# Substitutions in a nanobody against a YHS domain-containing protein

The target is a YHS domain-containing protein from Roseibacillus.

Target sequence: MNIIKRTTLLLIVGLSLPALADSKEKKEELTPYPLTVCIVSDETLGEMGKPQHLQYDGQIYSFCCKPCTKEFKENPKKFAKKLAKEIAKQNKETKKS

Starting nanobody, numbered sequentially along the chain: QVKLEESGGGLVQAGGSLRLSCAASGSTDDIDDMGWFRQAPGKEREFVADIDLSDGDTYYADSVKGRFTIYRDNYKNTVYLQMNSLKPEDTAVYYCNADDTTYALSYWGQGTQVTVSS

All structures and effects described here are model predictions, untested by experiment.

## 1. Ser54Arg

Ser54, in the binder's CDR2 loop, has no stable contact with the target. With arginine, predicted binding is essentially unchanged, and the starting design remains the running best. The longer side chain finds no lasting partner either.

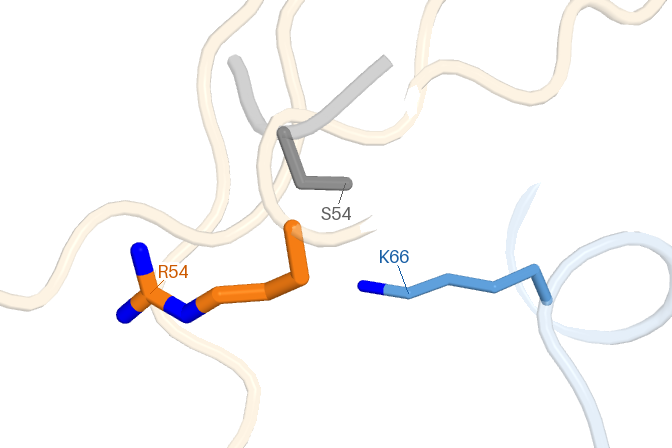
Ser54Arg, with the old side chain in gray, the new one in orange and target Lys66 in blue. Dashes in these pictures mark polar contacts in a single prediction; the description keeps to bonds found in a majority of the models.

## 2. Met34Ile

Met34, in CDR1, does not engage the target. Isoleucine is expected to enhance affinity, and this mutant becomes the running best. Ile34 makes no steady contact, so the gain may be indirect: a branched, less flexible side chain could help support the loop.

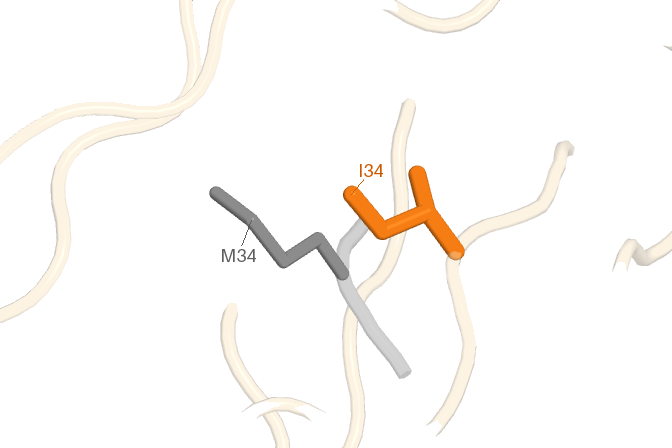
Met34Ile, with no target residue close enough to draw.

## 3. Asp32Ile/Ser106Gly

Neither Asp32 in CDR1 nor Ser106 in CDR3 touches the target consistently. The mutant is a far poorer predicted binder and is discarded. It cannot be placed reliably on the target. Losing a negative charge near a lysine-rich surface, or loosening CDR3 with glycine, could be responsible.

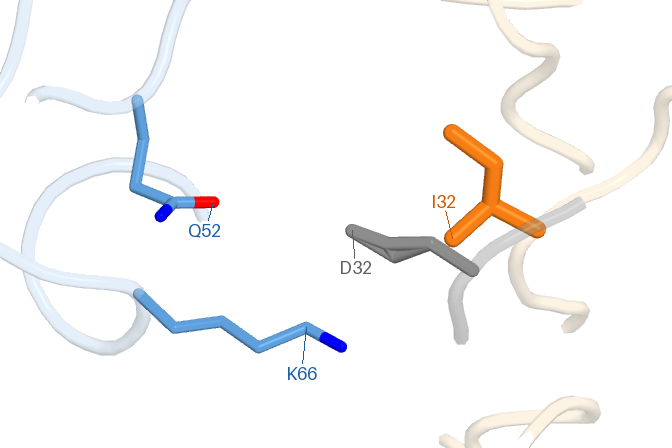
Asp32Ile, with target Gln52 and Lys66.

## 4. Asp52Tyr/Ala104His

Asp52 in CDR2 forms a salt bridge with target Lys66, while Ala104 in CDR3 rests against target His53 and Leu54. Predicted binding is greatly reduced, and the pair is dropped. No dependable binding mode emerges. Tyrosine cannot keep the charge pair, and histidine may fit poorly, but their effects cannot be separated.

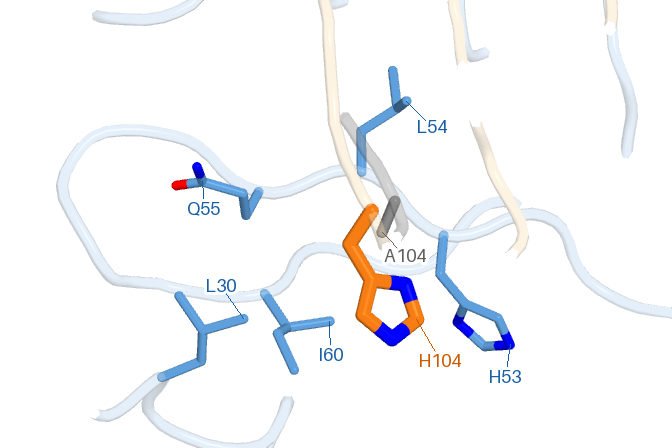
Ala104His, with target His53, Leu54, Gln55 and Ile60.

## 5. Asp32Ser/Ser106Asp

These substitutions move a negative charge from CDR1 to CDR3, between positions without steady target contacts. The mutant is far inferior by the score and is set aside. Its placement is too uncertain for contacts to explain why.

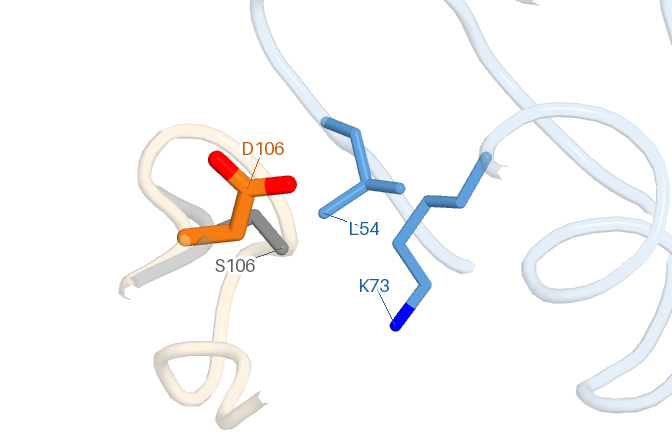
Ser106Asp overlaid on the earlier design's pose, with target Leu54 and Lys73.

## 6. Asp99Lys

Asp99 in CDR3 lies against target Leu54 and forms a salt bridge with target Lys73. Lysine is predicted to destabilize the complex severely and is rejected. No reliable arrangement is found, plausibly because the charge reversal turns attraction into repulsion.

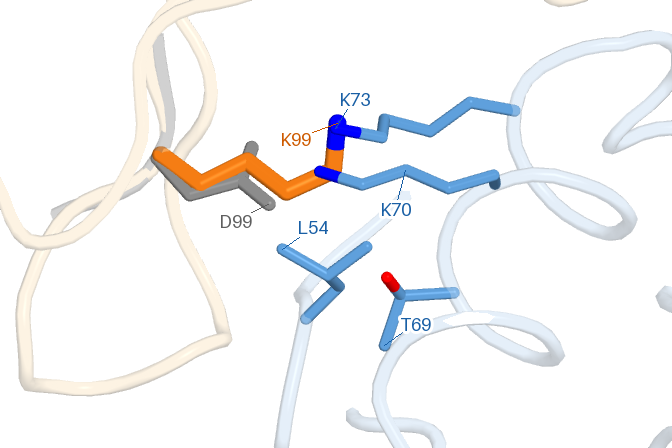
Asp99Lys overlaid on the earlier design's pose, with target Leu54, Thr69, Lys70 and Lys73.

## 7. Asp52Asn

The binder's Asp52, which pairs with target Lys66, becomes a neutral amide of similar size. Predicted binding is about the same, so the running best keeps aspartate. Asn52 only grazes the lysine, which suggests that this salt bridge is dispensable.

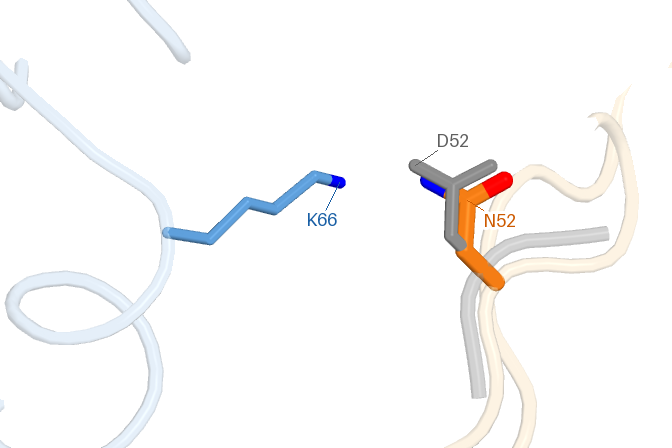
Asp52Asn, with target Lys66.

## 8. Asp57Ser

Asp57 in CDR2 has no regular partner on the target. The serine mutant is a better predicted binder and becomes the running best, retaining Met34Ile. Ser57 also lacks a partner, so contacts do not explain the gain. Removing one charge may ease repulsion within this acidic loop.

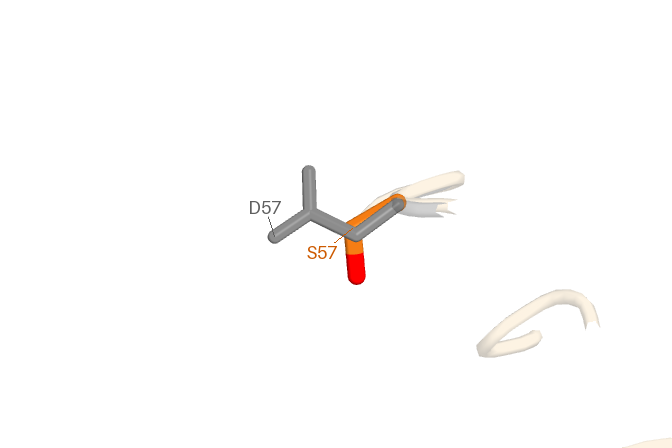
Asp57Ser, with no target residue within drawing range.

## 9. Tyr59Trp/Tyr107Asn

Tyr59 in CDR2 sits against target Pro67 and Lys70, whereas Tyr107 in CDR3 makes no stable contact. The pair is expected to reduce affinity and is not kept. Trp59 retains the proline contact but loses the lysine, and Asn107 stays unengaged. Either poorer packing or an altered CDR3 could account for the loss.

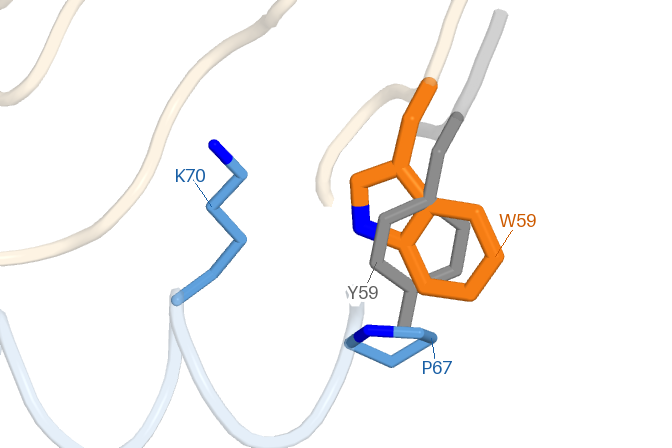
Tyr59Trp, with target Pro67 and Lys70.

## 10. Ser54Gly

The binder's Ser54, still without a steady target contact, loses its side chain. Predicted binding is effectively unchanged, and serine stays. Glycine gains no contact and, like arginine earlier, suggests a tolerant position.

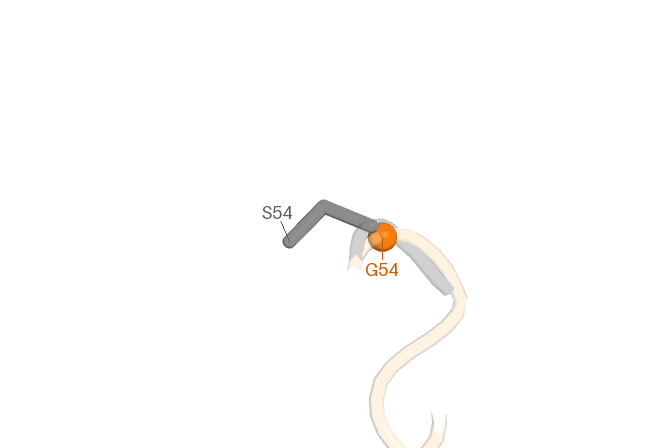
Ser54Gly, with no target residue near enough to show.

## 11. Ser106Asp

In the running best, Ser106 brushes target Leu54 and Lys73. With aspartate, predicted binding is reduced, so serine is retained. Asp106 gains a salt bridge to target Lys73, while target Lys66 switches its bridge from binder Asp52 to Asp99. The added charge may disturb the existing network more than it helps.

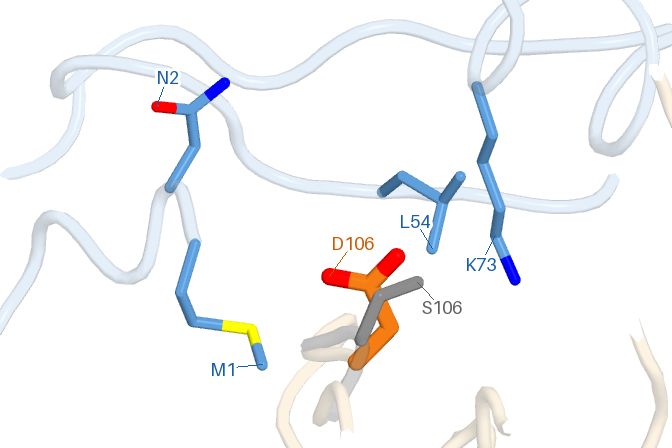
Ser106Asp, with target Met1, Asn2, Leu54 and Lys73.

## 12. Asp99Tyr

The binder's Asp99 now bridges to both Lys70 and Lys73 of the target. Tyrosine is expected to reduce affinity sharply and is rejected. The mutant has no trustworthy placement. Since lysine fares similarly, the position probably needs a negative charge, a compact side chain or both.

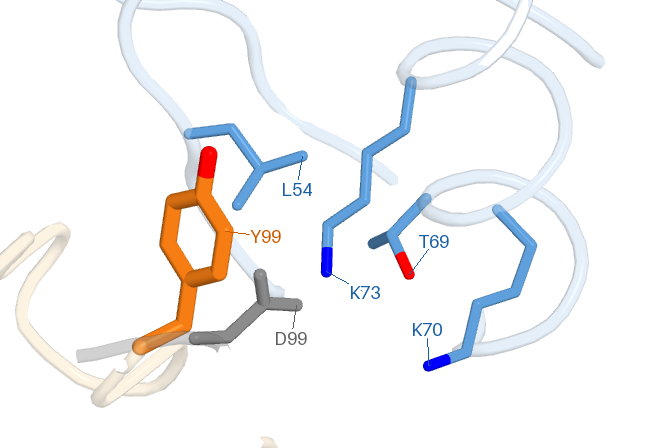
Asp99Tyr, with target Leu54, Thr69, Lys70 and Lys73.

## 13. Asp32Asn/Leu53Thr

In the running best, Asp32 forms a salt bridge with target Lys66, and Leu53 in CDR2 has no lasting contact. Predicted binding is improved, and both substitutions join the running best.

Asn32 only skims target Gln52 and Lys66, and Thr53 remains unengaged. Binder Asp33 now leans on target Lys66, while it and Asp99 lose their bridges to target Lys70. These contacts do not readily explain the gain. Less crowding of negative charges or a more polar CDR2 may help, but neither substitution can be credited alone.

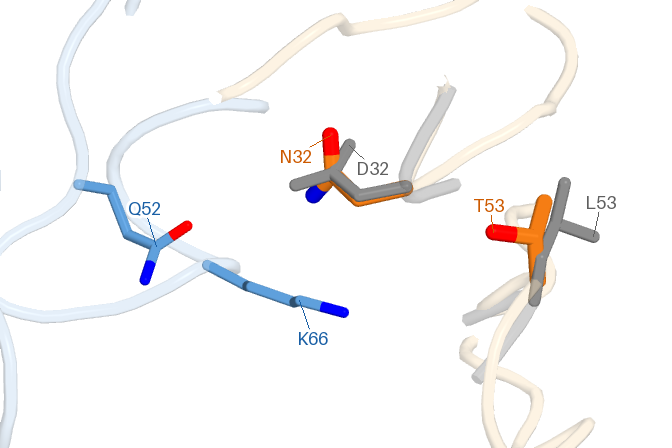
Asp32Asn/Leu53Thr, with target Gln52 and Lys66.

## 14. Ala104Met

The binder's Ala104 touches target His53 and Leu54 and shares a backbone-to-backbone hydrogen bond with target Gln55. Methionine leaves predicted binding about the same, so alanine stays. Met104 keeps these contacts and also reaches target Ile60. The cost of ordering a flexible side chain may offset the extra packing.

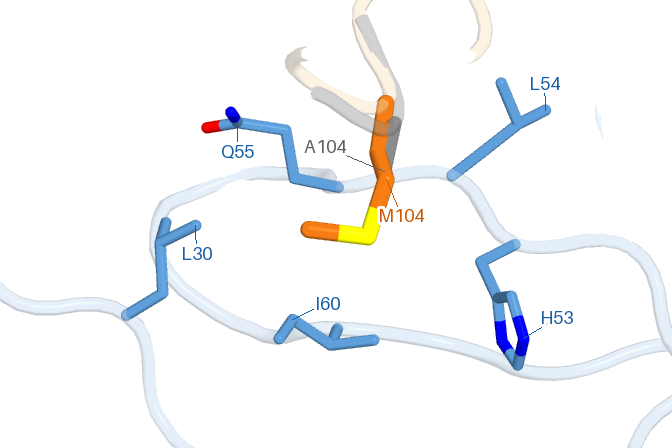
Ala104Met, with target His53, Leu54, Gln55 and Ile60.

## 15. Thr102Glu/Ser106Glu

Within CDR3, Thr102 has no steady partner, and Ser106 lightly touches target Leu54 and Lys73. The pair is predicted to destabilize the complex greatly and is discarded.

Glu102 bridges to target Lys50, while Glu106 makes only glancing contacts. The binder shifts, gaining contacts through Asp99 and Thr101, but its Phe37, Asn97 and Asp99 lose their packing against target Glu74, Lys73 and Leu54, respectively. Those losses probably outweigh the gains.

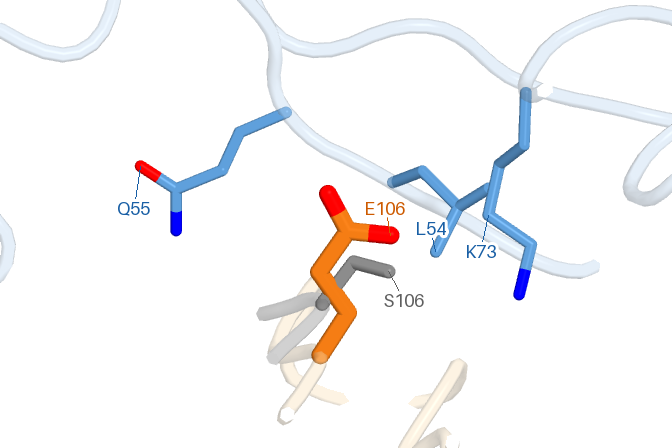
Ser106Glu, with target Leu54, Gln55 and Lys73.

## 16. Ser106Glu

Here only the binder's Ser106, beside target Leu54 and Lys73, changes. This mutant is inferior by the score and is dropped. Glu106 lies against target Lys73 without a salt bridge. Binder Asp99 gains a bridge to target Lys70 but leaves target Leu54. As with aspartate, an acid here seems to unsettle neighboring interactions.

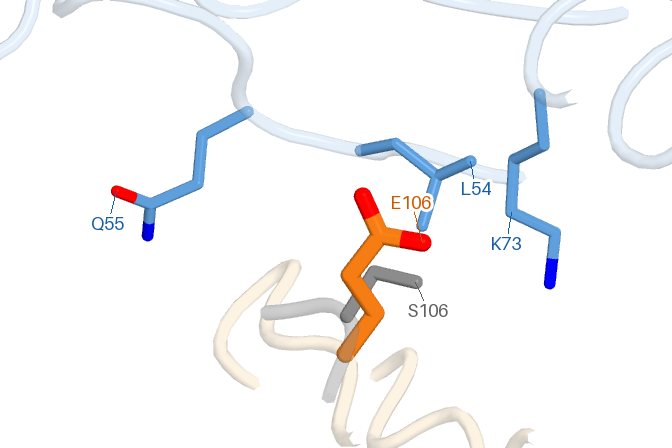
Ser106Glu, with target Leu54, Gln55 and Lys73.

## 17. Tyr103Pro/Leu105Phe

Both CDR3 residues meet target Gln55, Tyr103 through a backbone hydrogen bond and Leu105 through packing. The mutant is a much poorer predicted binder and is not kept.

Phe105 preserves the packing, but Pro103 loses the hydrogen bond and merely grazes target Leu30. Contacts also change at binder Asp33, Phe37 and Tyr59. Proline restricts the backbone and lacks an amide hydrogen, making it a plausible cause, although it is not tested alone.

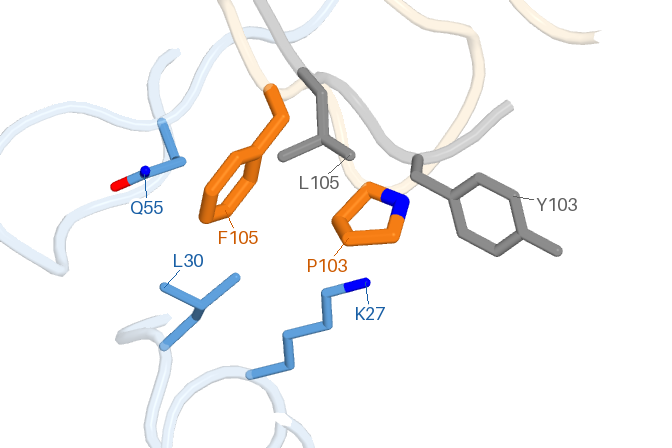
Tyr103Pro/Leu105Phe, with target Lys27, Leu30 and Gln55.

## 18. Thr102Glu

The binder's Thr102, which has no stable target contact, now changes by itself. Predicted binding is about the same, and threonine stays. Glu102 brushes target His53. Binder Thr101 and Ala104 gain interactions while Tyr103 and Leu105 lose theirs with target Gln55, apparently an even trade. The large loss in mutant 15 therefore seems to require Glu106, with the combination worsening its effect.

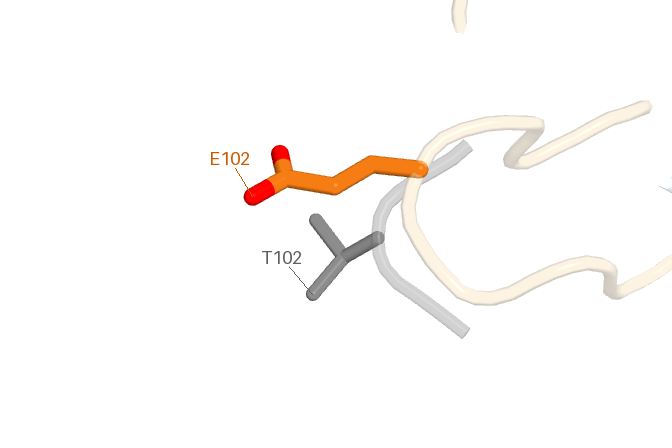
Thr102Glu, with no target residue drawn.

## The final design

The overall best is mutant 13, carrying Asp32Asn/Met34Ile/Leu53Thr/Asp57Ser. It is a far better predicted binder than the starting design, and its interface is modelled with moderate confidence.

Final sequence: QVKLEESGGGLVQAGGSLRLSCAASGSTDDINDIGWFRQAPGKEREFVADIDTSDGSTYYADSVKGRFTIYRDNYKNTVYLQMNSLKPEDTAVYYCNADDTTYALSYWGQGTQVTVSS

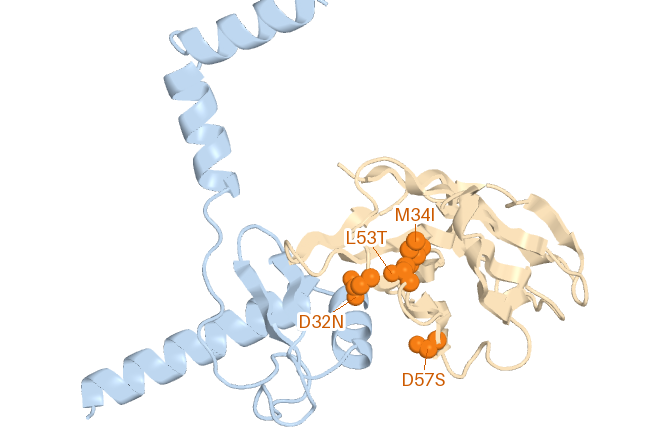
The final complex, with the target in pale blue, the binder in pale orange and side chains that differ from the start as orange spheres.

## What the predictions favor

The predictions favor short acidic side chains facing the target's helical lysines: binder Asp33 and Asp52 at Lys66, Asp50 at Lys70, and Asp99 at Lys73. Both replacements of Asp99 are very costly, whereas position 52 accepts asparagine. The binder's aromatic Phe37, Phe47, Tyr59 and Trp108 pack along the same helical region.

Binder residues 103 to 105 meet the target strand at His53 to Gln55, combining backbone hydrogen bonds with nonpolar packing. Alanine or methionine suits position 104.

The predicted gains come from around these contacts: isoleucine at binder position 34, serine at 57, and asparagine at 32 together with threonine at 53. The predictions argue against lysine or tyrosine at 99, acids at 106 and, less certainly, proline at 103. An added salt bridge is no assurance of better predicted binding when existing contacts shift around it.